The target was a zinc finger CHC2-type domain-containing protein from Burkholderiales, with the sequence: MRPRAVLHRSATPLARERLPDAQDYFNRELDTLHGRGPWRSALCPFHTERTPSLRVHVETGAFRCMACGAHGGDLIAFHMQRRNVDFKTACIALGCWTGGRRHA

The starting design was a minibinder of 68 residues: QNMYKKYLKKIPKLIEKYPDEFNEFHDRVFALLKKAGLLYSYSYESQKIWEREGDKFMEKFAKKHGLQ

The two are predicted to dock like this:
């Protein structure tokens, strides 16, 4: 099976520099971020819990829930899973879609 | 994932006590995912990598720090 990322990455109208600040995004989407440094803990939005088991990286947008296993390498992956939307929709919502699909 | 369930209630305090070990573990797994071309995808393969590495980490961590 071929991963979608091969051609998608090379030709994708994606401007990662337009992604929102990861800490600002996580503060909006999650309850309290706990801890110091780039990795913070929060209640996971992907399953019901009262113990903060979600780890988020406030610089890169990487995340992983140690309890339910939800994970991803950036805010795009987080938004896709959080809102159950595809890659393009997540990029549009996050503001990093450049719109180059109109001429492609 | 069984190791995370076994220690689930303790993990937030363990992260506070040993933040460098957990941070290093998370960084290491993301490096593995990047090397495998899975960093930005959400897939069965990336889930298996997290589950395997997570169980290995928690097993070693628990033995190292006497969590039984």
């Amino acid at each position: 099976m071929r991963p979608r990322a091969v051609l998608h990455r090379s030709a994708t109208p994606l401007a990662r520099e337009r992604l929102p600040d990861a800490q600002d995004y996580f503060n909006r989407e999650l309850d309290t971020l706990h801890g110091r440094g780039p990795w913070r803990s929060a209640l996971c939005p992907f399953h019901t819990e009262r113990t903060p088991s979600l780890r988020v990286h406030v610089e890169t947008g990487a995340f992983r829930c140690m309890a339910c296993g939800a994970h991803g390498g950036d805010l795009i992956a987080f938004h896709m899973q959080r809102r159950n939307v595809d890659f393009k929709t997540a990029c549009i919502a996050l503001g990093c879609w450049t719109g180059g699909r109109r001429h492609a | 994932q069984n190791m995370y369930k076994k220690y689930l209630k303790k993990i937030p305090k363990l992260i506070e006590k040993y933040p460098d070990e957990f941070n290093e573990f998370h960084d290491r797994v993301f490096a593995l995912l990047k090397k495998a071309g899975l960093l930005y995808s959400y897939s069965y393969e990336s889930q298996k990598i997290w589950e395997r590495e997570g169980d290995k980490f928690m097993e070693k961590f628990a033995k190292k720090h006497g969590l039984q």

The site centred on target strands bearing W39, R55, R64 and H71, together with neighbouring loops. The binder's first helix lay against target loop residues T51, P52, M66 and A67, its second covered W39 and R55, and its third met R64 and H71. The loop between the second and third helices reached target R16, G73 and D74. The structures and binding effects described here, however plausible, were computed rather than measured.

Binding with H26→W was predicted to worsen relative to the starting design. In the binder's second helix, H26 had rested against target W39, R55 and R64, whereas the tryptophan variant could not be placed reliably on the target. The indole may have been too bulky for the space among these large side chains.

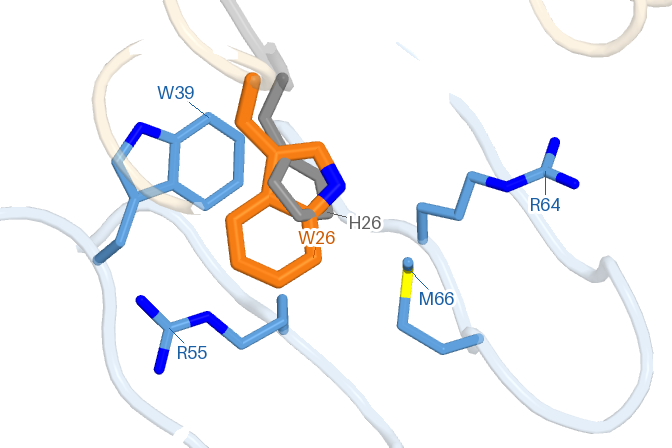
H26→W is shown with target W39, R55, R64 and M66, with the old side chain in gray, the new one in orange and target residues in blue. The close-ups each come from a single predicted structure, whose polar contacts are dashed; some don't hold up in repeat predictions, and the text doesn't count them.

The binder with Q47→K was a stronger predicted hit than the starting design and became the best design so far. The third-helix glutamine had packed against target H71, which the lysine only grazed, so the contacts did not explain the gain.

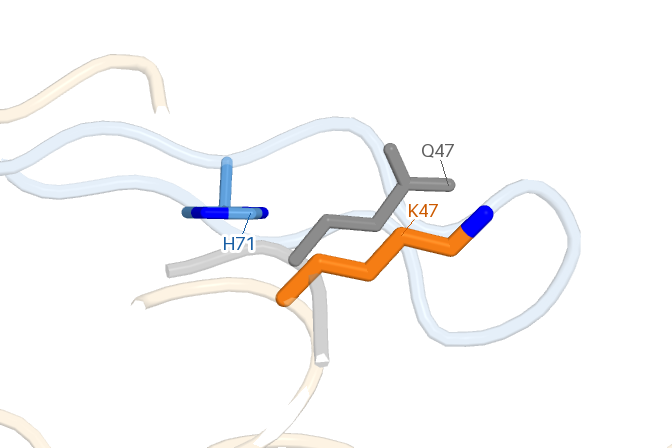
Q47→K is shown beside target H71.

With L8→M added to this design, the complex was expected to form less readily, and the mutation was dropped. Both side chains lay against target A67 from the first helix. Branched leucine may have fitted better than flexible methionine, although the contacts did not distinguish them.

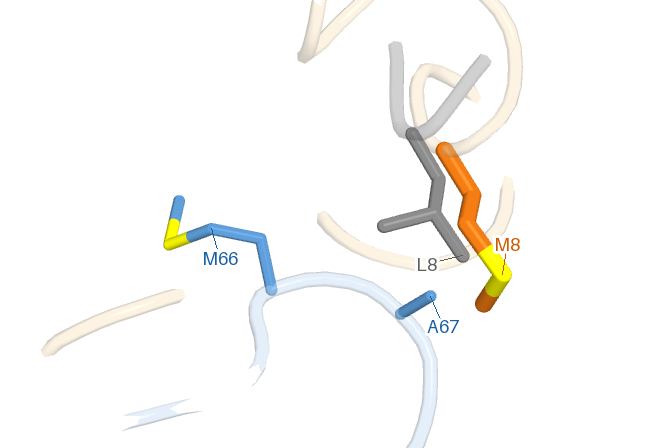
L8→M is shown with target M66 and A67.

Given S41→A, predicted binding improved, and the mutation joined Q47→K in the best design so far. This serine in the binder's loop had made no persistent contact with the target, and alanine only brushed target H71. An effect on the loop's own conformation was possible, but the cause remained uncertain.

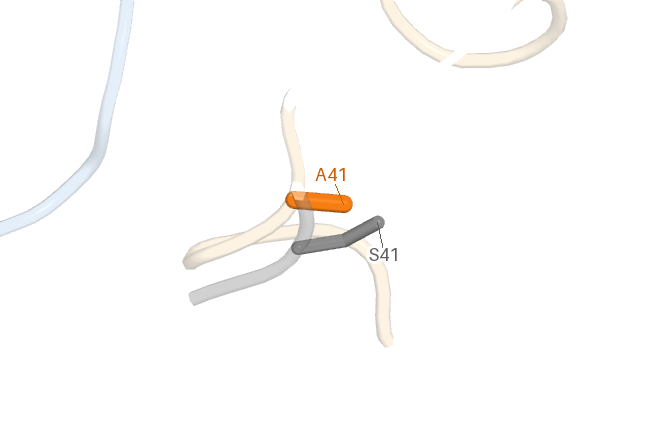
S41→A is shown with no target residue close enough to be drawn.

The binding outlook for L8→A was likely to be strongly negative. Leucine now packed against target M66 and A67, whereas alanine scarcely reached M66, and binder F30 also lost its contact with target F63. Taken with the methionine variant, this suggested that both the bulk and the shape of leucine mattered.

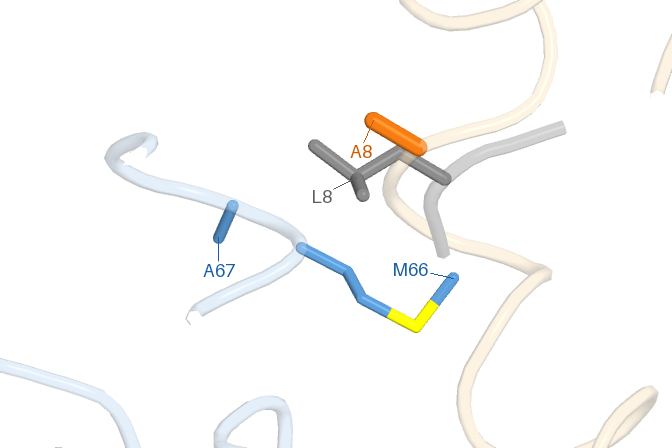
L8→A is shown beside target M66 and A67.

W50→Y was evaluated for its effect on binding, and the prediction was highly unfavorable. Tyrosine met the same target residues from the third helix, R64 and H71, but binder F30 came away from target F63 and G72. The broader indole may have supported the surrounding interface in a way that a single ring could not.

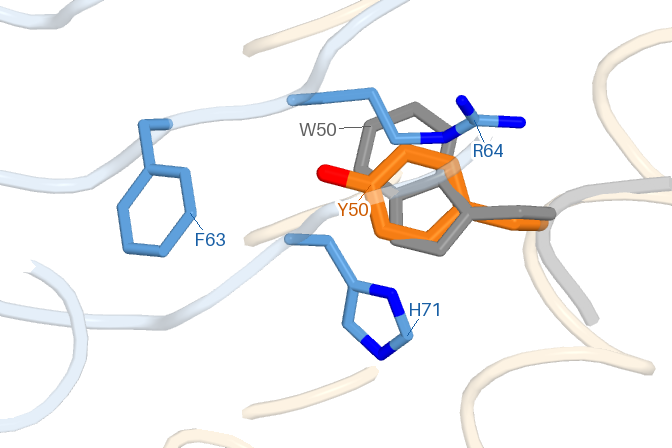
W50→Y is shown with target F63, R64 and H71.

Modelled binding worsened sharply with F30→D. From the second helix, phenylalanine had covered target W39, A62, F63, G72 and G73. Aspartate instead formed a salt bridge with target R64, and binder H26 gained a hydrogen bond to target R55. These polar interactions apparently could not repay the loss of broad nonpolar packing.

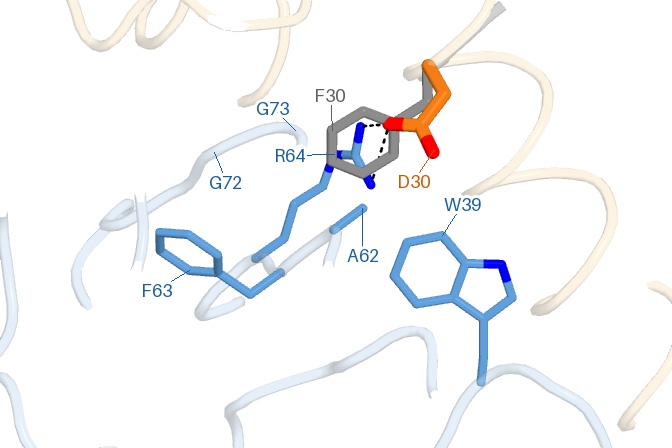
F30→D is shown among target W39, A62, F63, R64, G72 and G73.

The binder with D27→W was a much weaker predicted hit than the best design so far. D27, in the second helix, had accepted a hydrogen bond from target W39, and the variant had no dependable bound arrangement. Tryptophan could not act as that acceptor, and its bulk probably added to the difficulty.

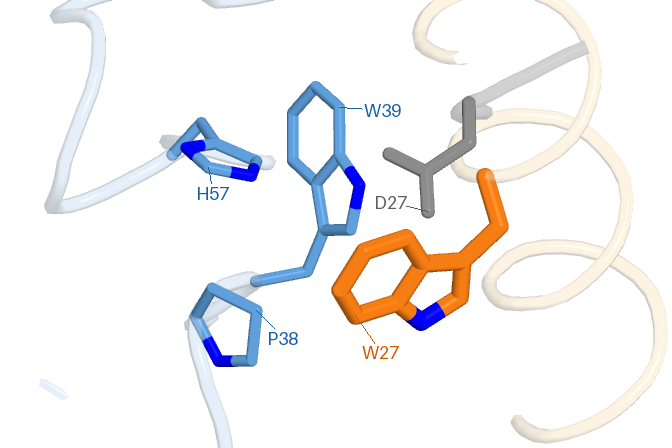
D27→W is shown with target P38, W39 and H57.

When the binder underwent N23→W, its complex was expected to form far less readily. One helical turn from D27, the asparagine had lain against target W39 while hydrogen bonding to target R55. The variant's placement was uncertain, plausibly because a large ring had replaced a compact amide suited to arginine.

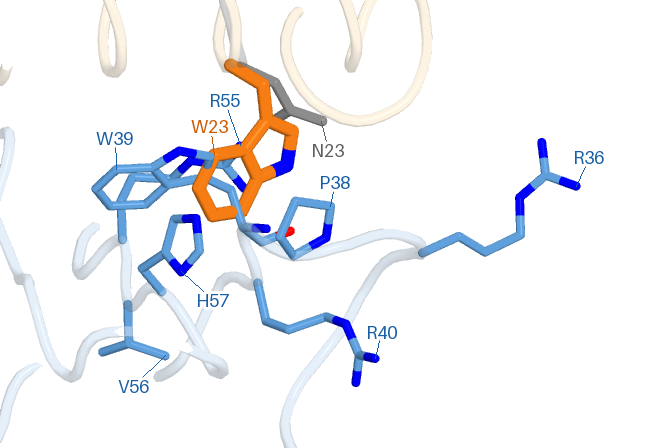
The N23→W variant is laid onto the earlier design's pose, with target residues including W39, R55 and H57.

Given L39→T, predicted binding was greatly diminished. In the binder's loop, L39 had packed against target G73 and formed a backbone-to-backbone hydrogen bond with it. Threonine kept only a glancing contact, and packing was also lost between binder F30, Y40 and S46 and target F63, G73 and H71, respectively. A polar, β-branched residue may have altered the course of the loop.

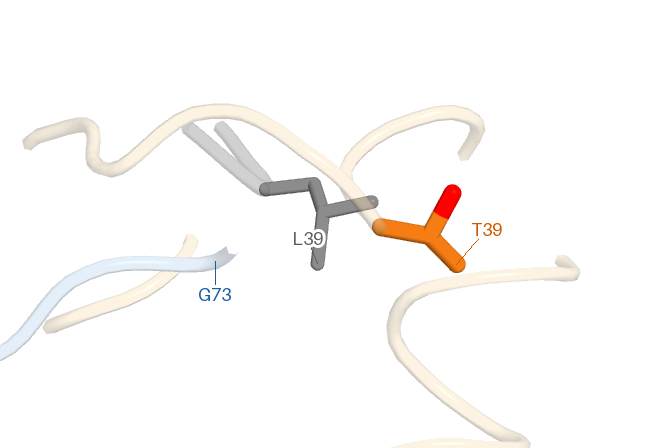
L39→T is shown beside target G73.

For P12→I, the computed binding outlook was strongly negative. The first-helix proline had rested on target T51, whereas isoleucine met target S53 and M66, and the binder shifted on the site. Proline's compact ring and constrained backbone may have helped set the original orientation.

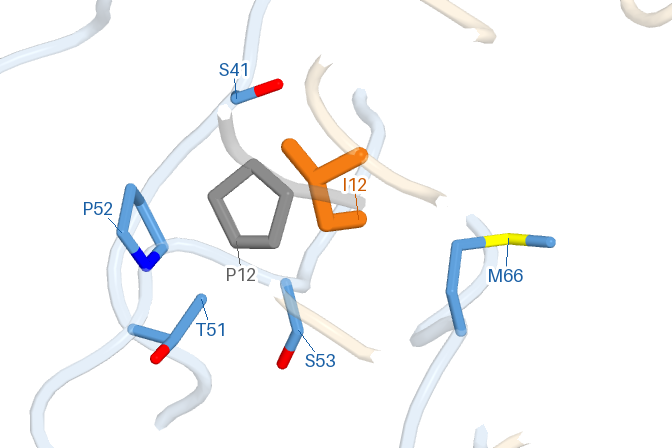
P12→I is shown with target residues including T51, P52, S53 and M66.

The predicted effect of F30→K on binding was highly unfavorable. Without the aromatic ring spanning target W39, A62, F63, G72 and G73, no convincing complex emerged. Since both a negative and a positive residue had fared badly here, the likelier cause was the loss of the ring rather than the sign of the charge.

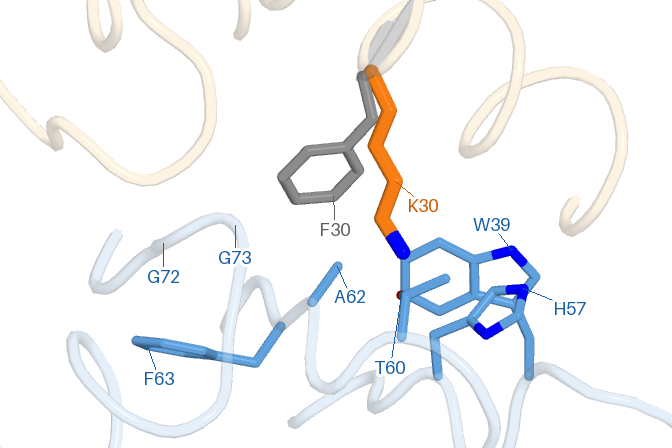
The F30→K variant is laid onto the earlier design's pose, with target residues including W39, A62, F63, G72 and G73.

Binding with Y40→E was predicted to worsen greatly. The loop tyrosine had lain across target R16, G73 and D74, but glutamate made no lasting contact. Although it might have paired with R16, it lacked the flat aromatic surface and may have been repelled by D74.

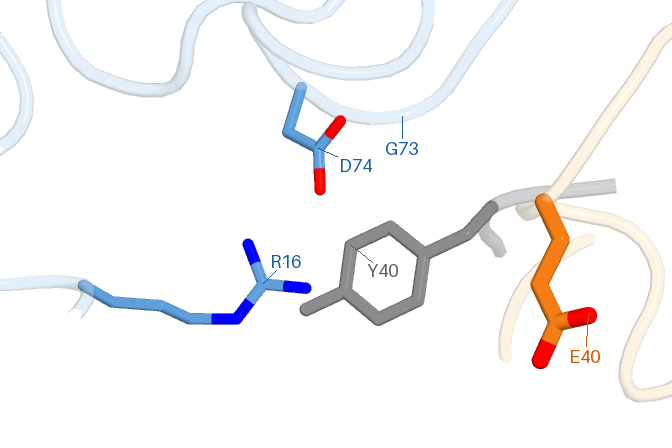
Y40→E is shown with target R16, G73 and D74.

The binder carrying N23→I was modelled as a far weaker hit than the best design so far. Isoleucine could not reproduce the asparagine's hydrogen bond to target R55, and the variant could not be positioned with confidence. Because isoleucine is much smaller than tryptophan, lost polarity offered a better common explanation for the two variants than bulk alone.

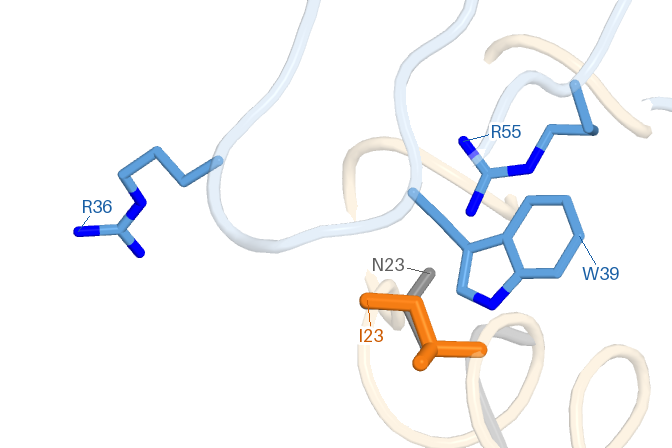
The N23→I variant is laid onto the earlier design's pose, with target R36, W39 and R55.

With A41→D, the complex was expected to form less readily, so alanine was retained. Its faint contact with target H71 disappeared, as did the backbone hydrogen bond between binder L39 and target G73. Binder F30 also left target F63, and binder Y42 left target H71. The cost thus seemed to arise indirectly, through a disturbed loop.

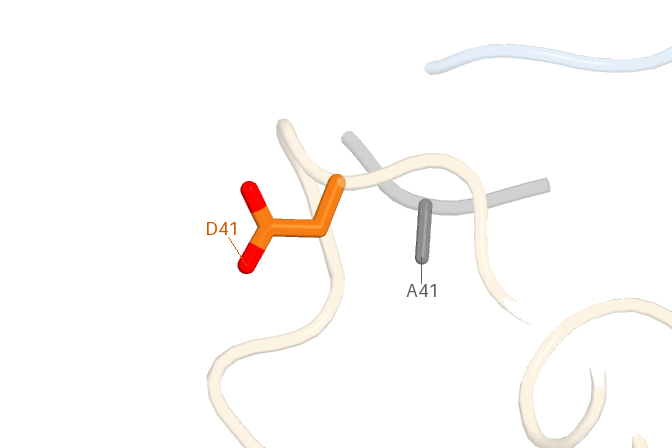
A41→D is shown with no target residue near enough to be drawn.

Given Y40→H, expected binding was diminished. Histidine preserved the packing against target R16 and D74 and added a hydrogen bond to D74, but no longer reached G73. The penalty was milder than with glutamate, consistent with a smaller ring partly replacing the surface of tyrosine.

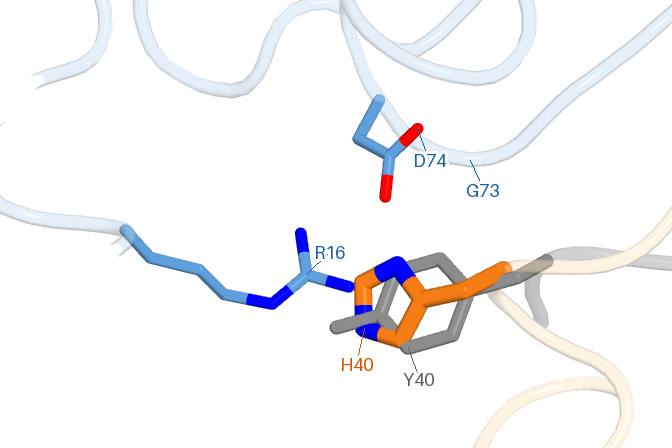
Y40→H is shown beside target R16, G73 and D74.

The predicted binding outlook for L39→V was negative. Valine kept the backbone hydrogen bond with target G73 but lost the packing that leucine had supplied. It cost less than the similarly shaped threonine, suggesting that nonpolar character helped hold the loop while leucine's extra reach completed the contact.

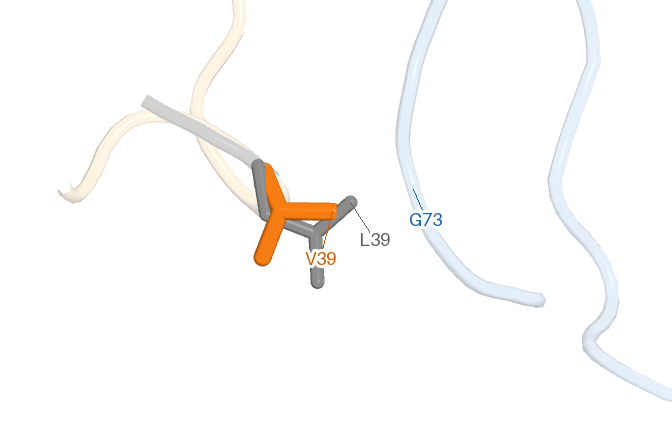
L39→V is shown with target G73.

S46→R was assessed for its effect on binding, and the prediction was strongly unfavorable. The third-helix serine had sat against target H71 and hydrogen bonded to it, whereas the arginine variant had no reliable placement. There was probably too little room for a long, charged side chain.

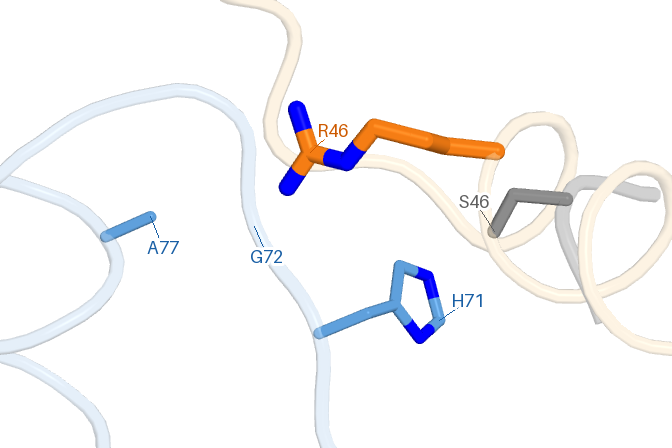
S46→R is shown with target H71, G72 and A77.

Binding with H26→L was predicted to improve greatly, and the mutation was kept. In the best design so far, histidine had packed against target W39 and R55; leucine retained both and also reached R64. A moderately sized aliphatic group may have suited the indole face and the nonpolar stems of the arginines better than polar histidine, without the crowding inferred for tryptophan.

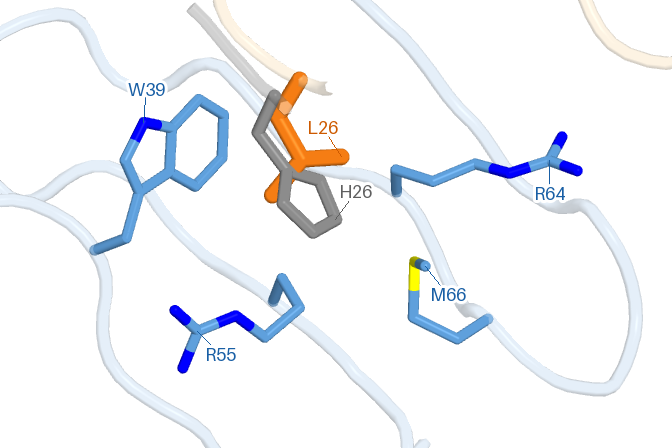
H26→L is shown with target W39, R55, R64 and M66.

The best design overall carried H26→L + S41→A + Q47→K and had the sequence: QNMYKKYLKKIPKLIEKYPDEFNEFLDRVFALLKKAGLLYAYSYESKKIWEREGDKFMEKFAKKHGLQ

It was predicted to bind far better than the starting design, and its interface was modelled with confidence.

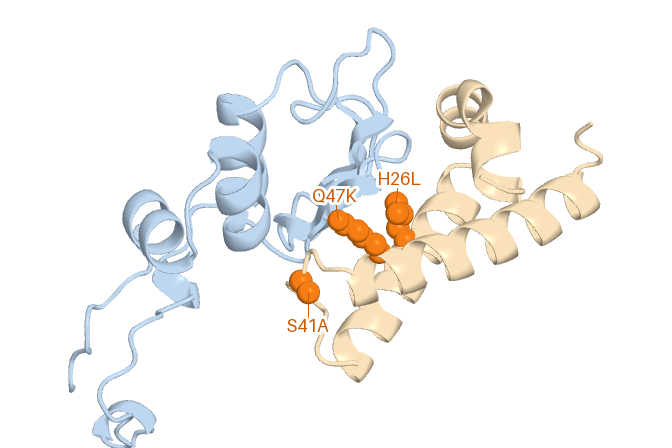
The whole final complex is shown with the target in pale blue, the binder in pale orange and the side chains that differ from the start as orange spheres.

Taken together, the predictions favored a binder whose second helix placed well-fitted nonpolar side chains on the target's strands: leucine at position 26 against target W39, R55 and R64, and phenylalanine at position 30 across the patch formed by W39, A62, F63, G72 and G73. Beside these they favored compact polar partners, with binder N23, D27 and S46 hydrogen bonding to target R55, W39 and H71, respectively. A large indole was preferred at binder position 50, over target R64 and H71.

In the binder's loop, the preference was for L39 against target G73, Y40 across target R16, G73 and D74, and alanine at position 41, while the unvaried Y42 rested on target A70, H71 and Q81. Binder Y4, I11, I15 and F22, also unvaried, surrounded target M66, and binder P12 met target T51. Binder L8 and K47 were preferred to the alternatives tried, although neither was among the main contacts of the final complex.

The predictions argued against charges at binder position 30, acidic residues at 40 and 41, tryptophan at 23, 26 and 27, arginine at 46, and β-branched replacements at 12, 23 and 39. Neither a new salt bridge nor a new hydrogen bond compensated for lost aromatic packing, so even on this arginine-bearing surface the predictions favored close fit over added polar interactions.